# Editing a nanobody against chorismate mutase

A lone phenylalanine sat among the charged and small side chains of the site examined here, a mostly helical surface of chorismate mutase from Alphaproteobacteria. The binder was a nanobody of 122 residues. Every structure and binding verdict below came from computation, not from experiment.

Target sequence: MNTQTRPGITPPESCQTMQEVREGVDALDRELVALIAQRARYMEAAARIKPSRDVVRDEWRINDVISKVSAEAKSHGLAVEIAEPVWRELVERSIAYEFSVWDATREV

Starting nanobody: QVQLVESGGGSVQAGGSLRLSCAASGSTDGINSYGWYRQAPGKQRELVAAILAGGNTIYADFVKGRFTISRDNAKNTVYLQMNSLKPEDTAVYYCKALKLIRGYIGGYESYWGQGTQVTVSS

Modelled complex:
């Protein structure tokens, strides 16, 4: 994600109206959705590669992801109390999606 | 709860085209995805194509590029457009619907159609 000023969007420190704030948030949310969609394509790849249904959910990997996200949040000045619950939900929904892909592409 | 009925099968010469349809009826709320599978005599049933909840598609390596899966949610119908057919595509083609069981992660049920015969002559 580019950290440069976005064209036509008022940076957070320069916002003087709620319209400017909302336009900035809406622009970021569009980028976030696109990245989450790309992340979901890796769940599709994981479903393709995994040899059995019982390895779709991996508790070790869930904890690993949360640890890495928490460290990344700290490095960017994002409060962990925002990042951690958001990523836990994203991970759980991603696992549910991966199950659906695994099941959709196999007989069982 | 969910009934799937395939149609559009038949006989065609190599290089020809067929369009398969699969109509879902009954308790169709909660259908997450559809897939097409095929089974040739003496072989295991194998995936041909799937269309996922978000609209993304997956194709088996052997059919990618020749077949296109699509769905019409208003009609609860999934299609398989099959082009450039080869004799090795001869099989019974089955429709599958994956339905989400509300209230728990990974709780899906599969429903299968009865199959439609596709025969490709050389």
């Amino acid at each position: 994600m580019n950290t440069q000023t976005r064209p036509g969007i008022t940076p957070p420190e320069s916002c003087q109206t709620m319209q400017e704030v909302r336009e900035g948030v809406d622009a970021l949310d569009r980028e976030l959705v696109a990245l989450i969609a790309q992340r979901a394509r890796y769940m599709e790849a994981a479903a393709r590669i995994k040899p059995s249904r019982d390895v779709v959910r991996d508790e070790w990997r869930i904890n690993d992801v949360i640890s890495k996200v928490s460290a990344e949040a700290k490095s960017h000045g994002l409060a962990v109390e925002i990042a951690e619950p958001v990523w836990r939900e994203l991970v759980e929904r991603s696992i549910a999606y991966e199950f659906s892909v695994w099941d959709a592409t196999r007989e069982v | 709860q969910v009934q799937l009925v395939e149609s559009g099968g038949g006989s065609v010469q190599a290089g020809g085209s067929l369009r398969l349809s699969c109509a879902a009826s009954g308790s169709t709320d909660g259908i997450n995805s559809y897939g097409w599978y095929r089974q040739a005599p003496g072989k295991q049933r194998e995936l041909v194509a799937a269309i996922l909840a978000g609209g993304n598609t997956i194709y088996a390596d052997f059919v990618k590029g020749r077949f296109t899966i699509s769905r019409d949610n208003a009609k609860n119908t999934v299609y398989l457009q099959m082009n450039s057919l080869k004799p090795e595509d001869t099989a019974v083609y089955y429709c599958k619907a994956l339905k989400l069981i509300r209230g728990y992660i990974g709780g899906y049920e599969s429903y299968w159609g009865q199959g439609t015969q596709v025969t490709v002559s050389s």

Numbering runs sequentially along each chain and follows no antibody scheme. Each round edited the reference, meaning the best design up to that point. CDR1, CDR2 and CDR3 are the nanobody's variable loops, and all edited residues belong to the nanobody.

## Round 1

Two CDR3 residues changed, Tyr108 to Leu and Ser110 to Val. The tyrosine had rested against target Phe99 and Ser100 and hydrogen-bonded to the Ala96 backbone, while the serine had bonded to the backbone of target Val108.

With these edits applied, predicted binding fell sharply. No reliable pose emerged. Removing an aromatic ring and both hydroxyl groups together may have left the loop poorly anchored.

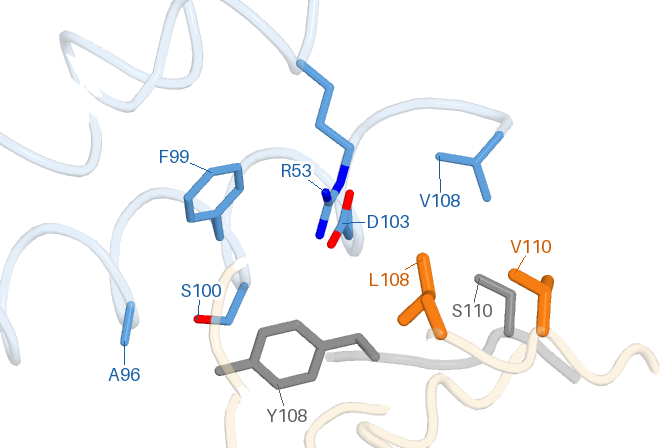
Tyr108 to Leu and Ser110 to Val near target Phe99, Ser100 and Val108, with old side chains gray, new ones orange and target residues blue. Throughout, dashed lines are the polar contacts of just the one model drawn; only those that persist from model to model count as bonds in the text.

## Round 2

The edits were Leu52 to Phe in CDR2, and Leu100 to Pro, Gly107 to Glu and Tyr108 to Phe in CDR3. Leu52 had touched target Glu44 and Val101, and Tyr108 had met Ala96, Phe99 and Ser100. The other two had no stable partners.

The variant was predicted to bind more tightly and became the reference. Phe52 spread across target Tyr97, Ser100, Val101 and Ala104, and the binder's new Glu107 formed a salt bridge with target Arg53. Phe108 kept its packing without the hydrogen bond, and Pro100 made no lasting contact. Binder Asn56 gained a bond to target Tyr97, while framework Arg45 and Trp112 lost touch with the target's own Glu107. Broader packing and the new charge pair plausibly outweighed the losses, though no edit was tested alone.

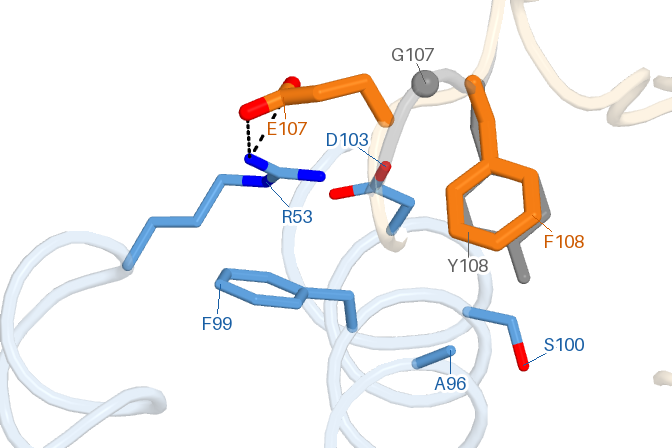
Tyr108 to Phe and Gly107 to Glu beside target Arg53, Ala96 and Phe99.

## Round 3

In CDR3, Lys96 went to Ile and Glu107 to Lys. Lys96 had hydrogen-bonded to the backbone of target Asp103 and Glu107, and binder Glu107 had paired with target Arg53.

The bottom line was far poorer predicted binding, with no dependable placement of the nanobody. Isoleucine's side chain cannot donate hydrogen bonds, and a lysine facing Arg53 would bring like charges together, so either edit could have been costly.

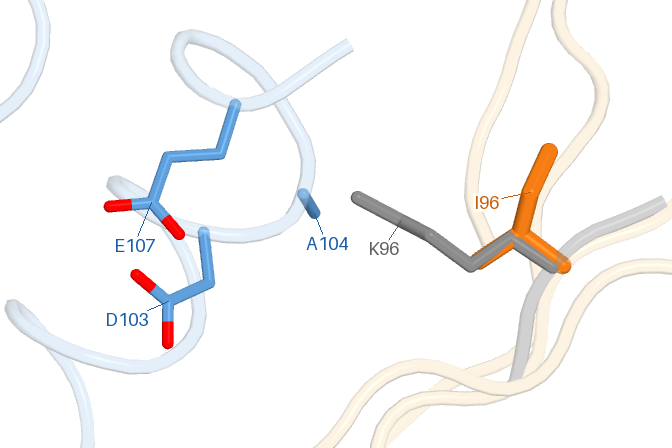
Lys96 to Ile, overlaid on the earlier pose, near target Asp103, Ala104 and Glu107.

## Round 4

Ile58 went to Val in CDR2 and Ile105 to Leu in CDR3. Ile58 had lain against target Glu44, Val101 and Thr105, whereas Ile105 had only grazed Glu92 and Ala96.

When binding was evaluated, the pair helped in the prediction, and both edits were carried forward. Leu105 settled against target Glu92 and Ala96, while Val58 merely brushed Thr105. Binder Phe52 reached target Glu44 and binder Arg45 regained its salt bridge to target Glu107, although Asn56 lost its bond to Tyr97. Leucine branches farther from the backbone than isoleucine, which may have suited this helix surface.

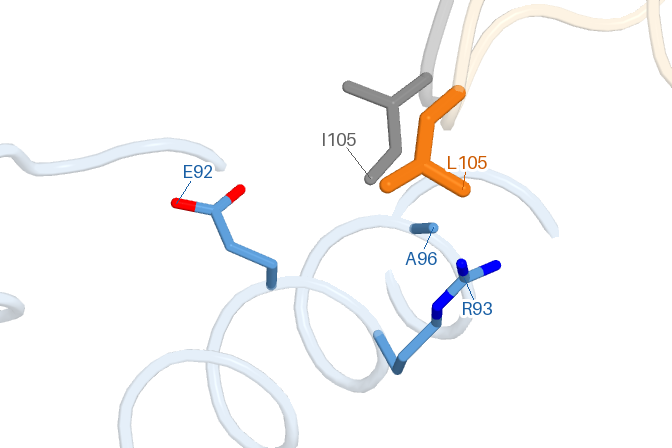
Ile105 to Leu beside target Glu92, Arg93 and Ala96.

## Round 5

The edits were Asn56 to Thr in CDR2 and Tyr104 to Lys in CDR3. Asn56 had touched and hydrogen-bonded to target Glu44, and Tyr104 had no persistent contact.

With both applied, predicted binding rose, giving a new reference. Thr56 kept the bond to Glu44 and added packing against target Arg41, as suits a side chain with both a hydroxyl and a methyl group. Lys104 found no steady partner. The contacts pointed toward threonine, but an indirect effect of the lysine remained possible.

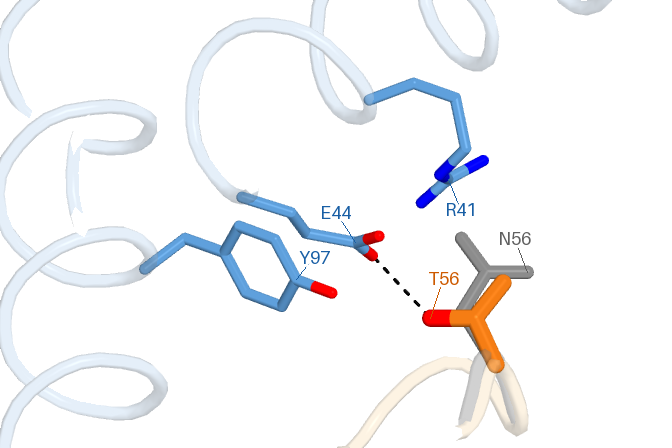
Asn56 to Thr among target Arg41, Glu44 and Tyr97.

## Round 6

This round combined Asn32 to Thr in CDR1 with Phe52 to Tyr, Leu105 to Arg and Phe108 to Leu. On the target, Asn32 had skimmed Ser100, and Phe52 had covered Glu44, Tyr97, Val101, Ala104 and Thr105. Leu105 had sat on Ala96, and Phe108 on Phe99 and Ser100.

The variant was computed to bind far more loosely, and its position was uncertain. Several nonpolar contacts had been altered at once, by a hydroxyl, a charge and a lost ring, so no single cause stood out.

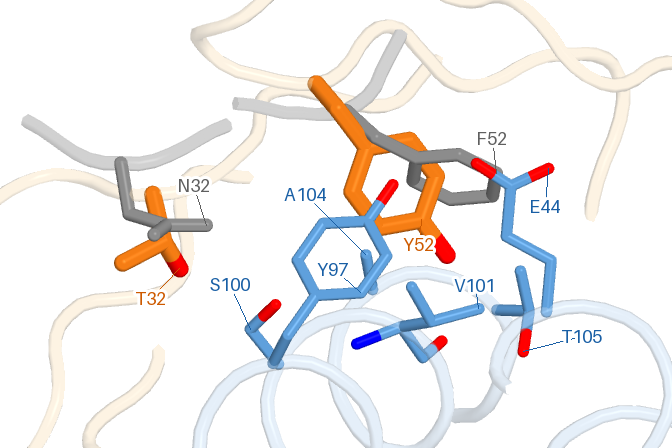
Phe52 to Tyr and Asn32 to Thr, overlaid on the earlier pose, near target Tyr97, Ser100 and Val101.

## Round 7

Asn32 went to Val and Phe108 to Asp. The asparagine had lightly met target Ser100, and the ring had leaned on Phe99 and Ser100.

The verdict was much poorer predicted binding, without a credible pose. Aspartate was the likelier culprit, since it put a short, charged group where a ring had packed, near the target's acidic Asp103.

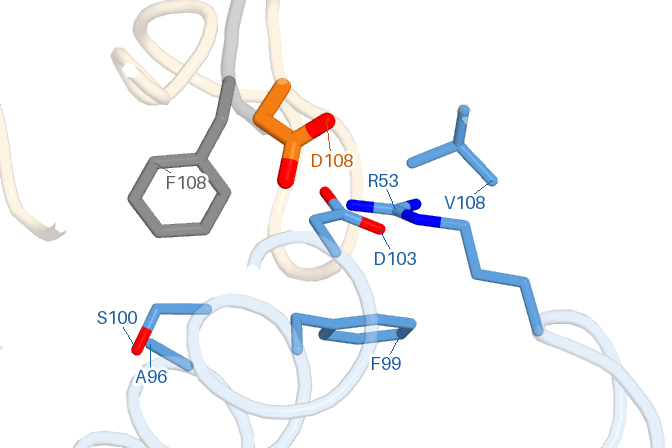
Phe108 to Asp, overlaid on the earlier pose, near target Phe99, Ser100 and Asp103.

## Round 8

Phe52 went back to Leu, and Leu98 in CDR3 went to Phe. Phe52 had spanned the target patch around Val101, and Leu98 had fitted against Ser100, Asp103 and Ala104.

In the computed evaluation, these edits hurt binding badly. Leu52 reached only Val101, and Phe98 kept Asp103 and Ala104 but lost Ser100. Framework Tyr37 shifted from target Arg106 to Val108, giving up a backbone hydrogen bond. The ring gained at 98 apparently did not replace the coverage lost at 52.

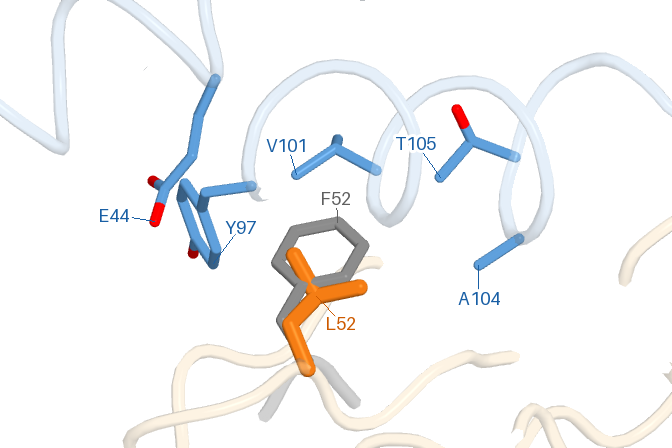
Phe52 to Leu facing target Tyr97, Val101 and Ala104.

## Round 9

The edits were Phe52 to Ile and Phe108 to Ser. These rings had covered the target's Val101 patch and its Phe99 and Ser100, respectively.

Once both were applied, predicted binding dropped steeply. Ile52 retained only Val101, and Ser108 just grazed Asp103. Binder Thr56 also lost target Arg41, and Leu98 lost Ser100. The smaller side chains seemed unable to fill the space the rings had occupied.

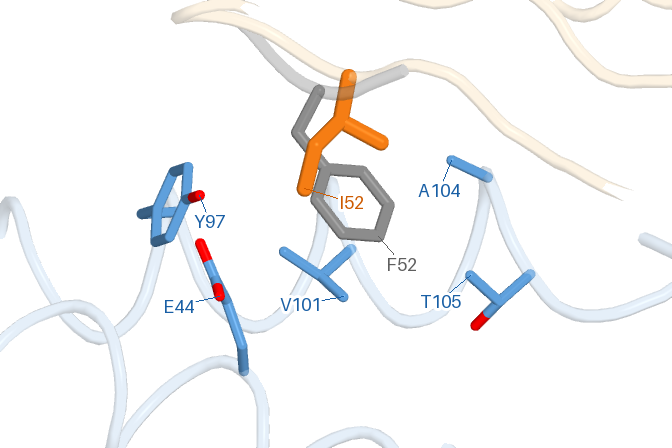
Phe52 to Ile facing target Glu44, Val101 and Thr105.

## Round 10

Within CDR2, Phe52 went to Ser and Thr56 to Lys. Both had contacted target Glu44, with Phe52 extending over Val101 and its neighbors and Thr56 touching Arg41.

This variant was predicted to be far looser than the reference, and it found no convincing pose. Serine offered little packing surface, and lysine, though it could pair with Glu44, may have been repelled by Arg41.

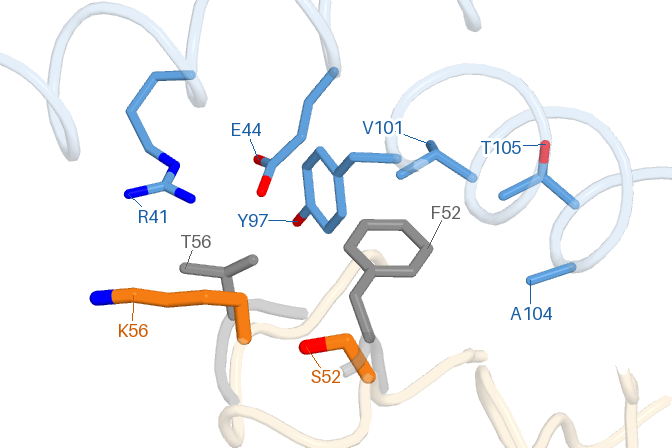
Phe52 to Ser and Thr56 to Lys, overlaid on the earlier pose, near target Arg41, Glu44 and Val101.

## Round 11

Phe52 went to Ala and Leu98 to Asn. Between them, the old residues had covered the target helix from Tyr97 to Thr105, both touching Ala104.

The net result was a large loss in predicted binding. The model could not place the nanobody with confidence, probably because the edits stripped much of the nonpolar surface from the middle of the interface.

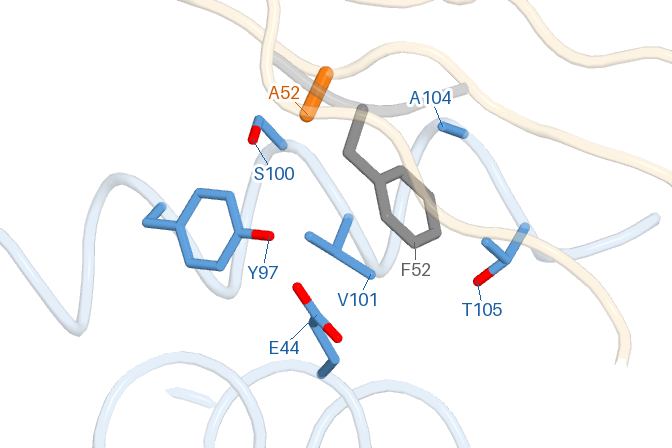
Phe52 to Ala facing target Tyr97, Val101 and Ala104.

## Round 12

The edits were Asn32 to Pro, Leu105 to Ile, Gly106 to Glu and Ser110 to Gln. Asn32 had brushed target Ser100, and Leu105 had rested on Ala96. The Gly106 backbone had hydrogen-bonded to target Arg53, and Ser110 to the Val108 backbone.

On evaluation, the set greatly hurt modelled binding and left no trustworthy pose. Glycine permits backbone shapes that other residues resist, so replacing it may have disturbed the loop at Arg53, though the other edits could equally have contributed.

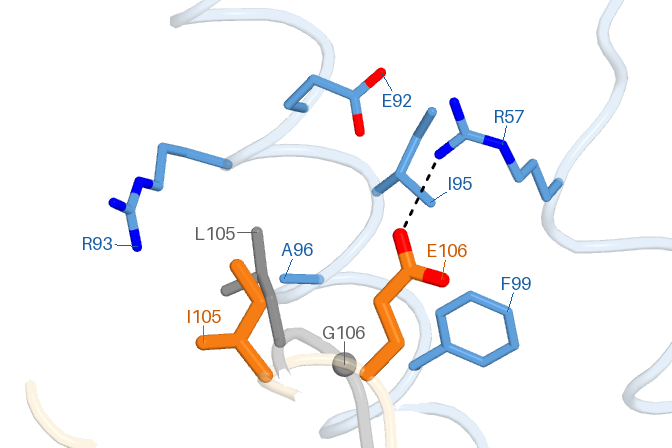
Gly106 to Glu and Leu105 to Ile near target Arg57, Glu92 and Ala96.

## Round 13

Val58 went to Tyr, Leu98 to Phe, Leu105 to Ile and Phe108 to Tyr. On the target, Val58 had scarcely reached Thr105, Leu98 had met Ser100, Asp103 and Ala104, Leu105 had touched Ala96, and Phe108 had met Phe99 and Ser100.

With this combination, predicted binding went far down, and the pose was unresolved. Ile105 and Tyr108 had both been accommodated in the starting design, so crowding from the new rings at 58 and 98 seemed the likelier explanation.

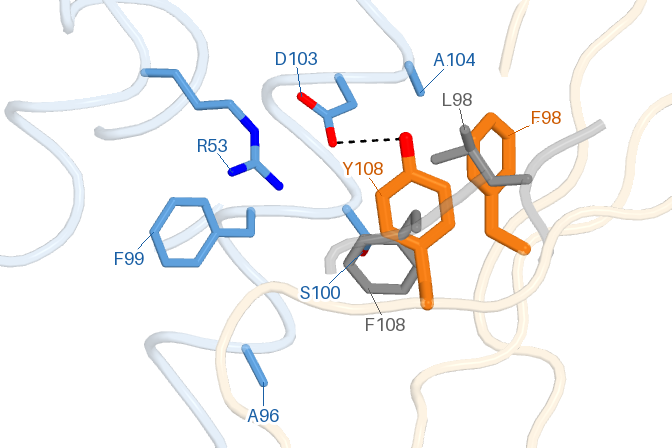
Phe108 to Tyr and Leu98 to Phe near target Phe99, Ser100 and Asp103.

## Round 14

The edits were Ala50 to Leu in CDR2, with Leu98 to Pro, Glu107 to Arg and Ser110 to Gly. Ala50 had lightly touched target Ala104 and Thr105, and Leu98 had lain on Ser100, Asp103 and Ala104. Binder Glu107 had paired with target Arg53, and Ser110 with the Val108 backbone.

The variant was expected to bind much more loosely and had no reliable pose. As in round 3, a positive charge opposite Arg53 was suspect. Added bulk at 50, a backbone-constraining proline and a missing hydroxyl offered competing explanations.

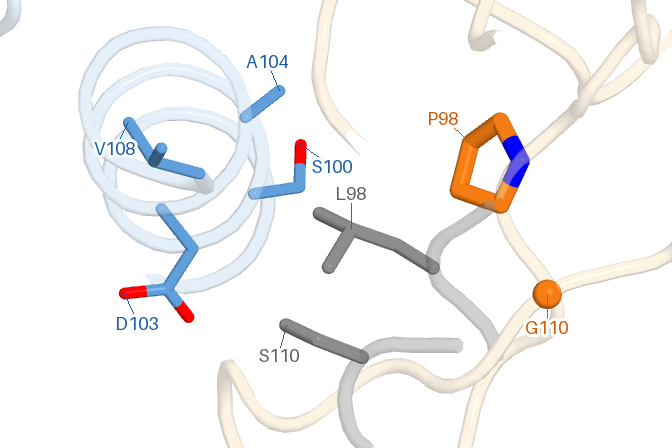
Leu98 to Pro and Ser110 to Gly near target Asp103, Ala104 and Val108.

## Round 15

Phe52 went to Trp and Phe108 to Tyr. The former had packed around target Val101, the latter against Phe99 and Ser100.

The bottom line here was far weaker predicted binding, with no settled arrangement of the complex. Both positions had stayed aromatic. Since tyrosine had fitted at 108 in the starting design, tryptophan may simply have been too large at 52.

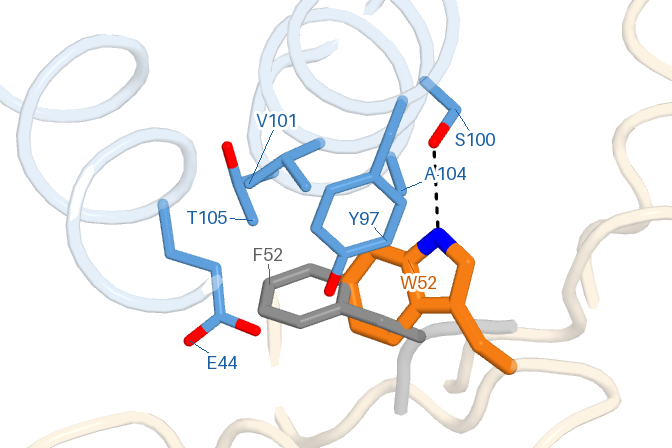
Phe52 to Trp facing target Tyr97, Val101 and Thr105.

## Round 16

Asn32 went to Leu and binder Glu107 to Trp. The asparagine had been at the fringe of target Ser100, and the glutamate had formed the salt bridge with Arg53.

Evaluation showed that the pair severely hurt predicted binding. Leu32 still only skimmed Ser100, and Trp107 lay against Arg53. Binder Phe52 gained target Ser100 but lost Glu44 and Thr105, and Thr56 lost Arg41. A ring can stack on arginine, but here that appeared a poor substitute for an opposite charge.

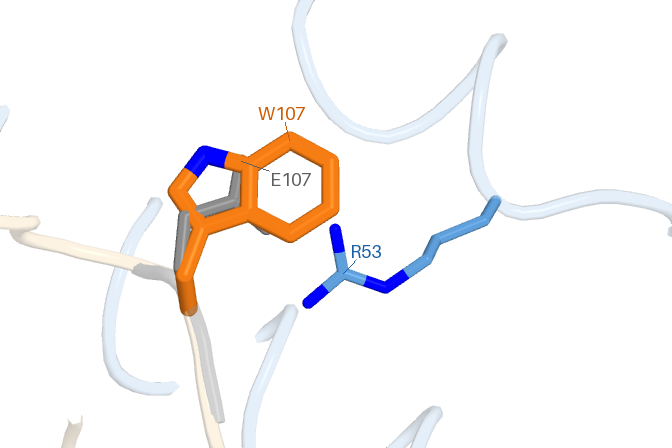
Glu107 to Trp beside target Arg53.

## What this target wants from a binder

The best design was the reference from round 5, which had a confidently modelled interface and was predicted to bind far better than the start. It carried the new residues Phe52, Thr56, Val58, Pro100, Lys104, Leu105, Glu107 and Phe108.

Final nanobody: QVQLVESGGGSVQAGGSLRLSCAASGSTDGINSYGWYRQAPGKQRELVAAIFAGGTTVYADFVKGRFTISRDNAKNTVYLQMNSLKPEDTAVYYCKALKPIRGKLGEFESYWGQGTQVTVSS

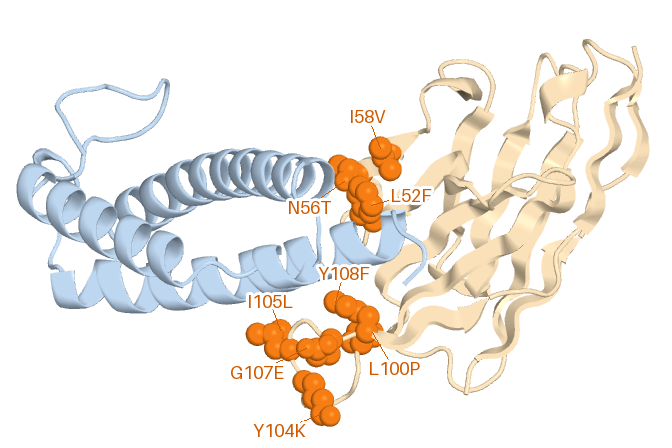
The whole final complex, with the target pale blue, the binder pale orange and side chains that differ from the start as orange spheres.

The predictions favored nonpolar side chains of matched size along the target helix: Phe52 over Tyr97, Val101 and Ala104, Leu98 against Ser100, Asp103 and Ala104, Leu105 on Ala96, and Phe108 on Phe99. Framework Leu47 added packing on target Thr105.

Around that core, they favored complementary polar groups. An acid at binder position 107 and the backbone of Gly106 engaged target Arg53, while the small, polar Thr56 met Glu44 and Arg41. Binder Tyr37, Lys96 and Ser110 hydrogen-bonded to backbone at the target's C-terminal end, where Arg45 and Trp112 held target Glu107.

Because edits always came in groups, these preferences remained inferences. The predictions argued against shrinking or enlarging Phe52, replacing Leu98, removing the ring at 108, putting a positive or neutral residue in place of the acid facing Arg53, and giving up the side chains that bond to the target's backbone.